# Fitting a two-helix minibinder to a HEAT repeat protein

A glutamine sat at the crossroads of this site, where charged and nonpolar side chains of the starting binder met. It belongs to the target, a HEAT repeat domain-containing protein from Chitinophagaceae.

Target sequence: MKTHQELFNDLKQKSFSLKIEAIKQLEAVALSEPEIIVAHYPELFELLRSDKPKLKWGVTILISMTVQLAPETVFEQLGLLAEVADGESVIARDHYVKILAYLSAFSNYKETCIPLLLDEVLKSPLNQLPSYAETAAKAIEKEDAQQLSAIITARLPEISDWPPKTKRLEKVLKTLKIK

Starting binder, 68 residues: HDKERERKRRRRRSILQEIRDELLQRLKKAVRKKADNDDNEGRYETIARLLRRRKERHYDRFARERRR

Modelled complex:
Amino acid sequence: MKTHQELFNDLKQKSFSLKIEAIKQLEAVALSEPEIIVAHYPELFELLRSDKPKLKWGVTILISMTVQLAPETVFEQLGLLAEVADGESVIARDHYVKILAYLSAFSNYKETCIPLLLDEVLKSPLNQLPSYAETAAKAIEKEDAQQLSAIITARLPEISDWPPKTKRLEKVLKTLKIK
Amino acid sequence: HDKERERKRRRRRSILQEIRDELLQRLKKAVRKKADNDDNEGRYETIARLLRRRKERHYDRFARERRR
Repeated sequence: MKTHQELFNDLKQKSFSLKIEAIKQLEAVALSEPEIIVAHYPELFELLRSDKPKLKWGVTILISMTVQLAPETVFEQLGLLAEVADGESVIARDHYVKILAYLSAFSNYKETCIPLLLDEVLKSPLNQLPSYAETAAKAIEKEDAQQLSAIITARLPEISDWPPKTKRLEKVLKTLKIK
Repeated sequence: HDKERERKRRRRRSILQEIRDELLQRLKKAVRKKADNDDNEGRYETIARLLRRRKERHYDRFARERRR
């Protein structure tokens, strides 16, 4: 079993496979000792600048699992996280959406995070549209319900061939009317 | 029939674009407000990336449409 220090040393090595294996082991650390992950945020955020997609989405997972311990630090790096999420990785995008939804609960961050979150619903791939709509609906308040409803309504015909996805979106629309 | 479907698709795209423009204006305002109170460098990076990404997302939409 590698120590926490050995895992973070592995992230500094040139070997891609060594870095990916270290990130997988750090997921267990994020569950049991998330403060260790946060203590190394500067290194992790720097890894988001890598040209290696698996490394970037692996780091995004670690940040998503630990955002509750350092919401201000994560908020300051939203631009970098958004850039990673705009790539080809569904995993990175899913976790970015979770980060946005979590930060939206803070009065200091909601004015930035809500428009970003709604834009992710607006531009979401069809497979992720119901999940992102559900996540956004839980995170927003009454003042944003009309705009999210308009997004979902305009996109609903795109998935009309998939009844389970259509039903999920229709249920979200009902919850938005009650807000 | 095909013309009616295409007209509805164009209307929906126009609605979504209008909403997206509103969201981008909300974001610009929020970032400017934070710059007045906090770290300017982080906020500038956020808005610059979002503006760049608008052009890149048009490519992604074109790729999906070409598969039809």

All structures and binding effects here are model predictions, so experiments might show something different. Each trial edited the best design so far, called the parent, and was compared with it.

## Helix 1 around the target's Q147

With E22R, the binder's predicted affinity was preserved. Binder E22 had hydrogen-bonded to that glutamine, Q147, whereas arginine only grazed it. The pose shifted, and binder R49 lost its salt bridge to target E83. Neither polar link seemed essential, and the parent stayed.

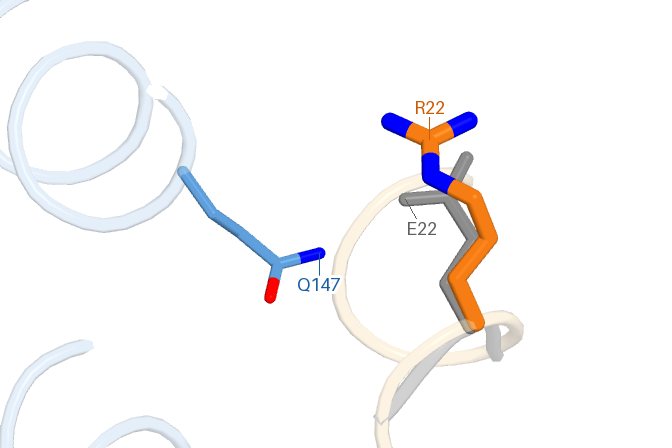
E22R beside target Q147, with the old side chain in gray, the new one in orange and target residues in blue. The close-ups each come from a single predicted structure, whose polar contacts are dashed; the discussion ignores those that don't recur across predictions.

For R20L+L23A, modelled binding was far lower. Binder R20 had paired with target D119 and rested on L122, while binder L23 had packed against P115, L118, D119 and Q147. The variant had no reliable pose. Shrinking a central leucine plausibly removed an anchor, though the two edits could not be separated.

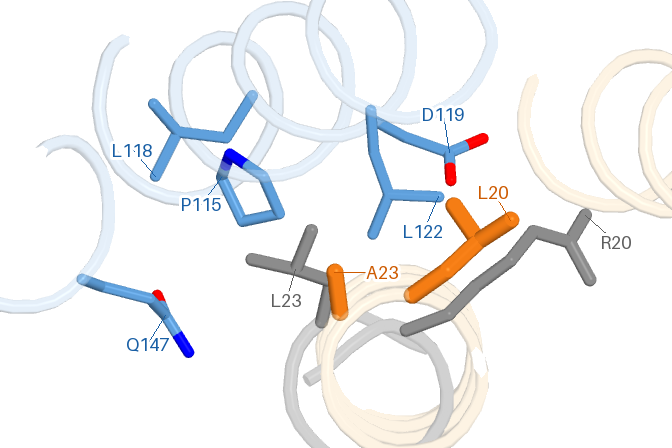
R20L+L23A laid onto the parent's pose, with target P115, L118, D119, L122 and Q147.

The predicted outcome for E22S+G42Y was a wash. Serine kept the hydrogen bond to target Q147, which needs no charge, and binder position 42 made no lasting target contact as either glycine or tyrosine. The pair was not kept.

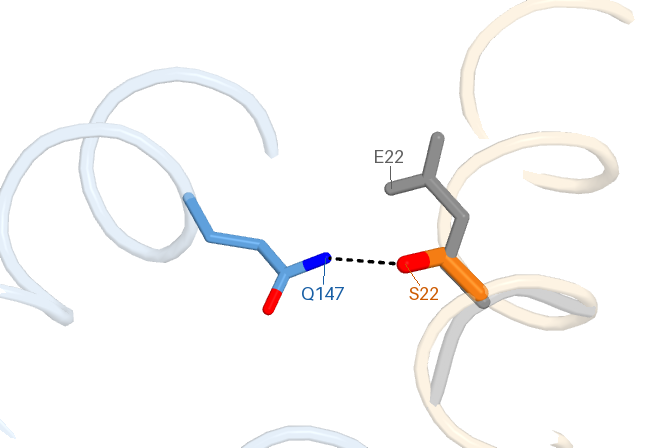
E22S beside target Q147.

## The acidic residues E83 and E111 of the target

The R49K mutant held its computed binding. Arginine on helix 2 had formed a salt bridge with target E83, while lysine, despite the same charge, found no stable partner. Exposed ion pairs compete with water, which may be why this one was dispensable.

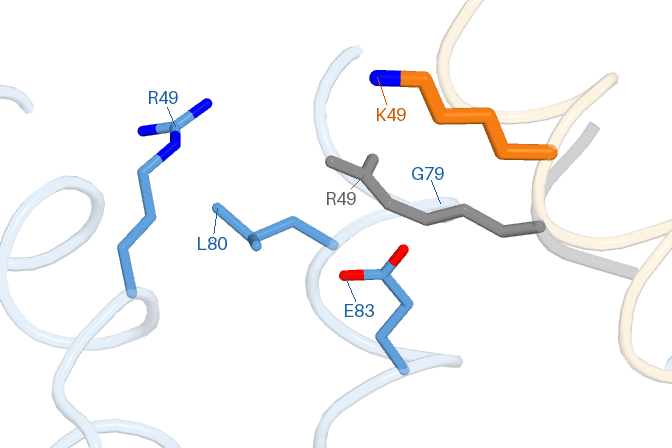
R49K near target G79, L80 and E83.

For L50N+E56Q, expected binding was on par with the parent's. Binder L50 had only brushed target L116, and asparagine lay against E83 instead. Position 56 stayed clear of the target. As the pose shifted, binder R54 settled on target D86 and the R49 bridge broke. The starting design remained the parent.

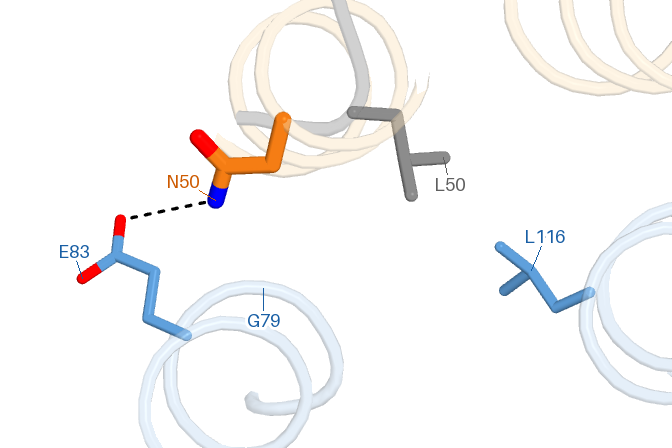
L50N among target G79, E83 and L116.

Where K33E was made, predicted affinity was unchanged. The binder's lysine had paired with target E111, and glutamate made no consistent contact. Binder R57 also came near the like-charged target R93. Tolerance of a full charge reversal suggested that the E111 bridge contributed little.

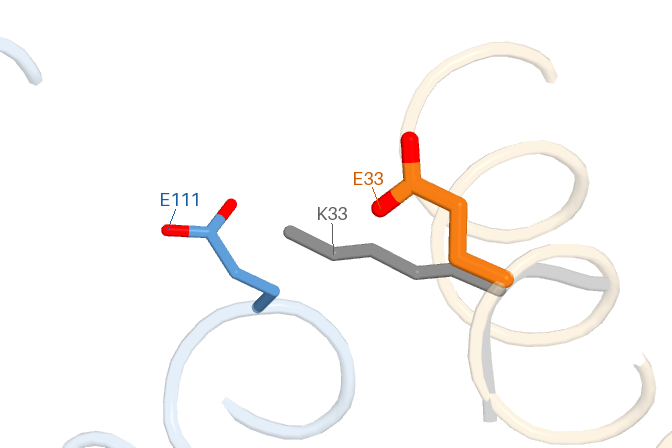
K33E near target E111.

## Helix 1 from the target's P157 to P115

For R12K+E22T, computed binding was lower. Binder R12 had lain across target A154 and P157, which lysine hardly reached, and threonine gave up the hydrogen bond to Q147. The pose moved: binder L16 left target I151 and the R49 bridge broke, although R54 gained contact with D86. Looser packing along helix 1 may explain the loss, but neither edit could be blamed alone.

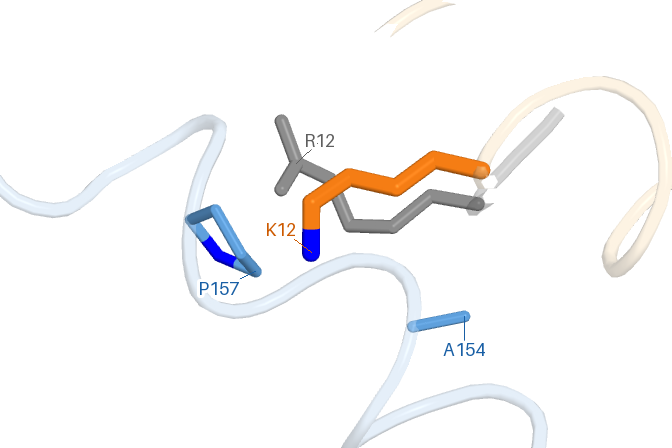
R12K beside target A154 and P157.

R26Q came out as a wash in predicted binding. The binder's arginine had packed on target P115, formed a salt bridge with D144 and hydrogen-bonded to Q147. Glutamine retained only the P115 contact, and binder I19 drew away from Q147. Once again polar links looked expendable, and the parent stood.

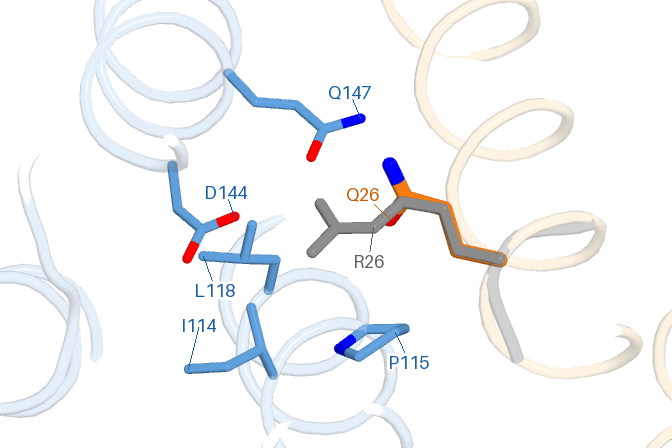
R26Q among target I114, P115, L118, D144 and Q147.

## Helix 2 beside the target's F75 and L78

The I47L mutant showed enhanced binding in the model. Isoleucine had made no persistent target contact, but leucine packed against F75 and L78. Binder Y44 also reached F75, and A30 met target T112. Leucine branches one carbon farther from the backbone, a shape that probably suited this nonpolar patch better. This variant became the parent.

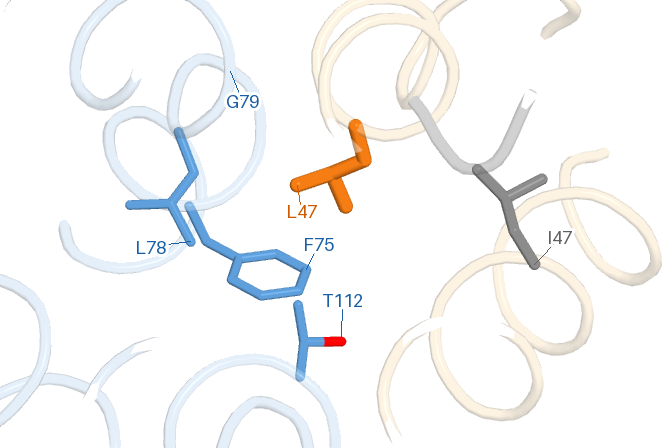
I47L with target F75, L78, G79 and T112, the old binder laid onto the new pose.

For T46E+L47Q, we would expect weaker binding than the parent's. Binder T46 had hydrogen-bonded to the backbone of target E76 and G79 and packed on Q77 and G79, all of which glutamate lost. Glutamine traded leucine's packing for a hydrogen bond to the F75 backbone. Binder F62 gained contact with target L122, but the pair was dropped. Lost nonpolar packing and an added acid near an acidic surface were both plausible causes.

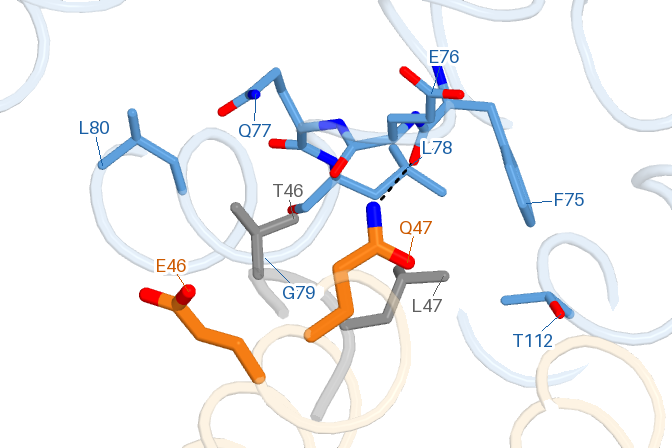
T46E+L47Q beside target F75 through L80 and T112.

## Around the target's K123, A154 and G79

With R20S+H58L, predicted affinity climbed. Binder R20 had paired with target D119 and touched L122, but also sat near the positive K123. Serine hydrogen-bonded to that lysine instead, and leucine packed against it where H58 had made no regular contact.

Binder L50, L51 and R54 gained packing on target E83, D119 and D86, respectively, and R54 no longer crowded K123. The binder's A30 contact with T112 and R43 bridge to E76 were lost. Relieved repulsion and new packing may both have helped, and the two edits were carried forward together.

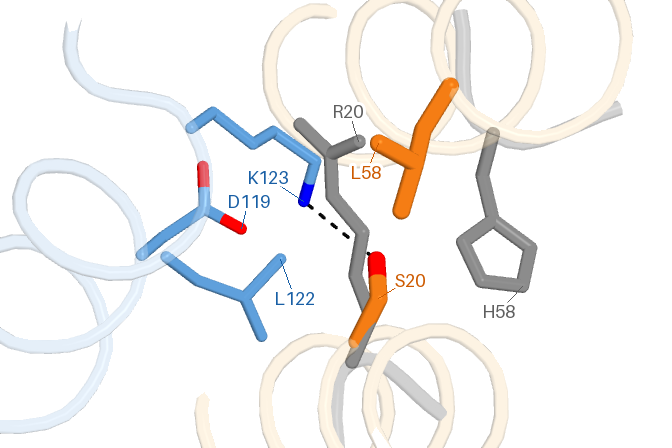
R20S+H58L around target D119, L122 and K123.

For R12G+T46I, modelled binding was steady. Glycine left only a faint contact with target A154, and isoleucine exchanged threonine's packing on G79 for a light touch on E83. Binder I15 moved onto A154 and S20 onto L122, perhaps compensating. The pair was not kept, but it suggested that the earlier R12K+E22T loss was not simply a matter of losing arginine.

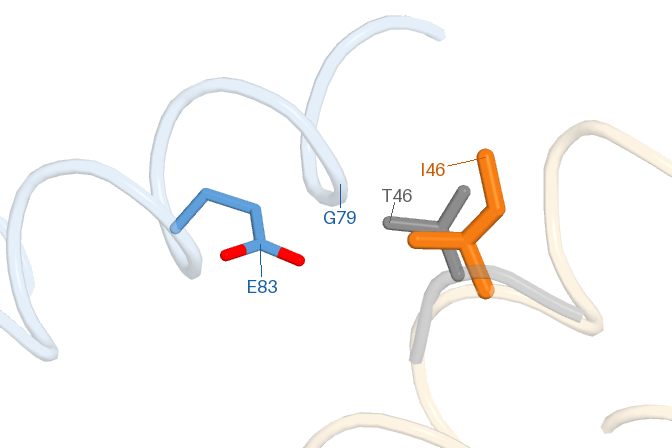
T46I near target G79 and E83.

The predicted outcome for L16A was a large loss. Binder L16 had nestled among target L122, I151, A154 and R155, whereas alanine scarcely reached L122. Binder R12 also came off A154, and I19 off Q147. This single edit pointed to the leucine as an anchor, probably filling a hydrophobic hollow that a methyl group could not.

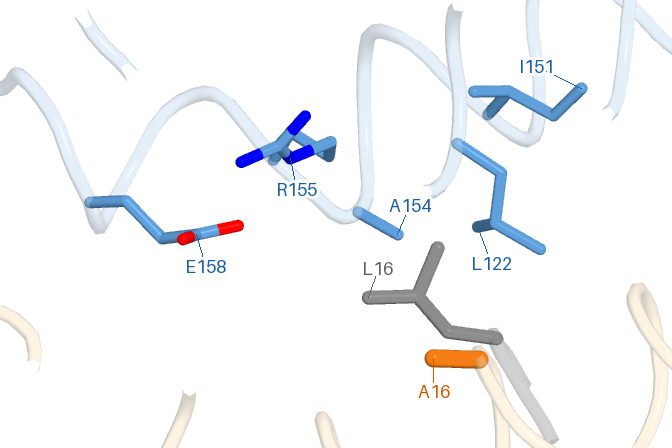
L16A among target L122, I151, A154, R155 and E158.

The R43N+L51M mutant bound more strongly in the model. Binder R43 had merely rested on target E76, while asparagine hydrogen-bonded to the backbone of F75, E76, L78 and G79. Its short amide can both donate and accept hydrogen bonds, which suits exposed backbone. Methionine kept leucine's packing on target L116 and D119.

Binder N40 and R54 gained backbone hydrogen bonds to target E76 and D119, respectively, and S20 packed on L122, while R53 lost its bridges to E83 and D86. Asparagine looked the likelier contributor, but was never tried alone. Both edits entered the parent.

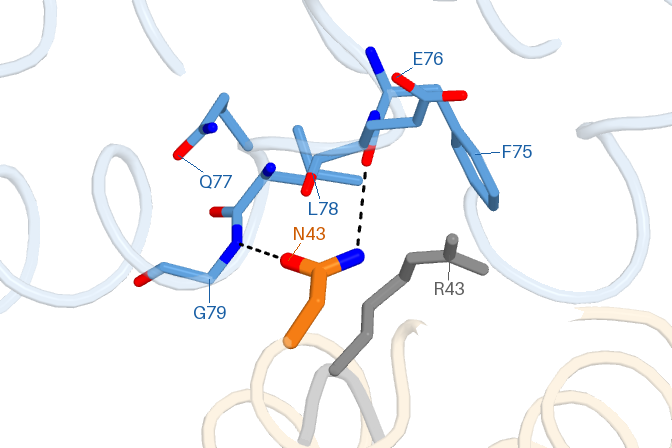
R43N beside target F75, E76, Q77, L78 and G79.

For R12F+L16H, expected binding was weaker than the parent's. Phenylalanine lay on target E158 rather than A154 and P157. Histidine still touched L122 and A154 but lost I151 and R155. Binder I19 and S20 each shed a contact, while L27 reached target P115 and R53 regained D86. A flat, polar ring probably filled the hollow poorly, in keeping with L16A, though phenylalanine may have shared the blame.

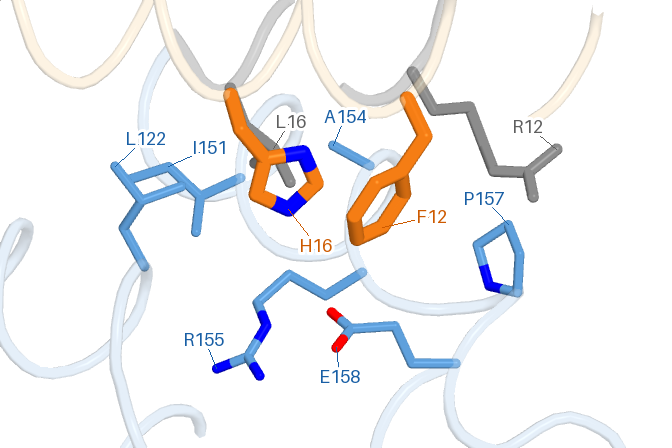
R12F+L16H with target L122, I151, A154, R155, P157 and E158.

## The whole interface

The best design combined R20S, R43N, I47L, L51M and H58L. It was predicted to bind far better than the start, with a confidently modelled interface.

Final binder: HDKERERKRRRRRSILQEISDELLQRLKKAVRKKADNDDNEGNYETLARLMRRRKERLYDRFARERRR

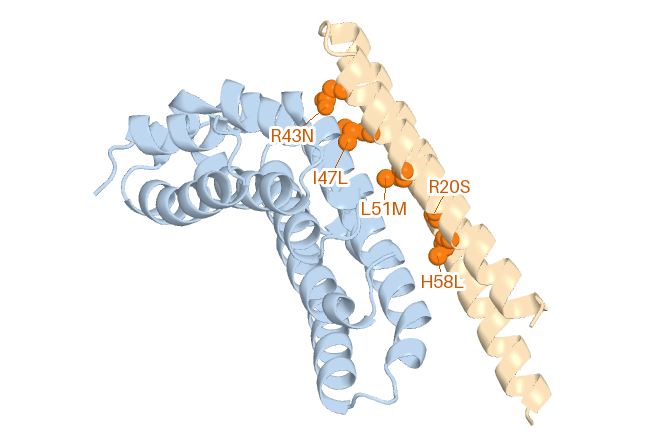
The final complex, with the target in pale blue, the binder in pale orange and side chains that differ from the start as orange spheres.

The predictions favored a hydrophobic stripe on binder helix 1, with L16 in the hollow between target L122 and I151, and I19, L23 and L27 continuing toward L116. On helix 2 they favored leucine at 47, against the patch around target L78. The evidence was clearest for positions 16 and 47, where single edits changed the outcome.

In paired edits, they favored asparagine at binder 43 against the target backbone from F75 to G79, with methionine at 51 on L116. They also favored serine at 20 with leucine at 58, both meeting target K123. The salt bridges from binder 26, 33 and 49 could each be given up without a predicted cost.

The changes to avoid were shrinking binder L16 and, on the weaker evidence of pairs, putting histidine there, shrinking L23, or placing glutamate at 46 with glutamine at 47. Overall, the predictions favored well-fitted nonpolar side chains and short, neutral hydrogen-bonding ones over exposed charge pairs.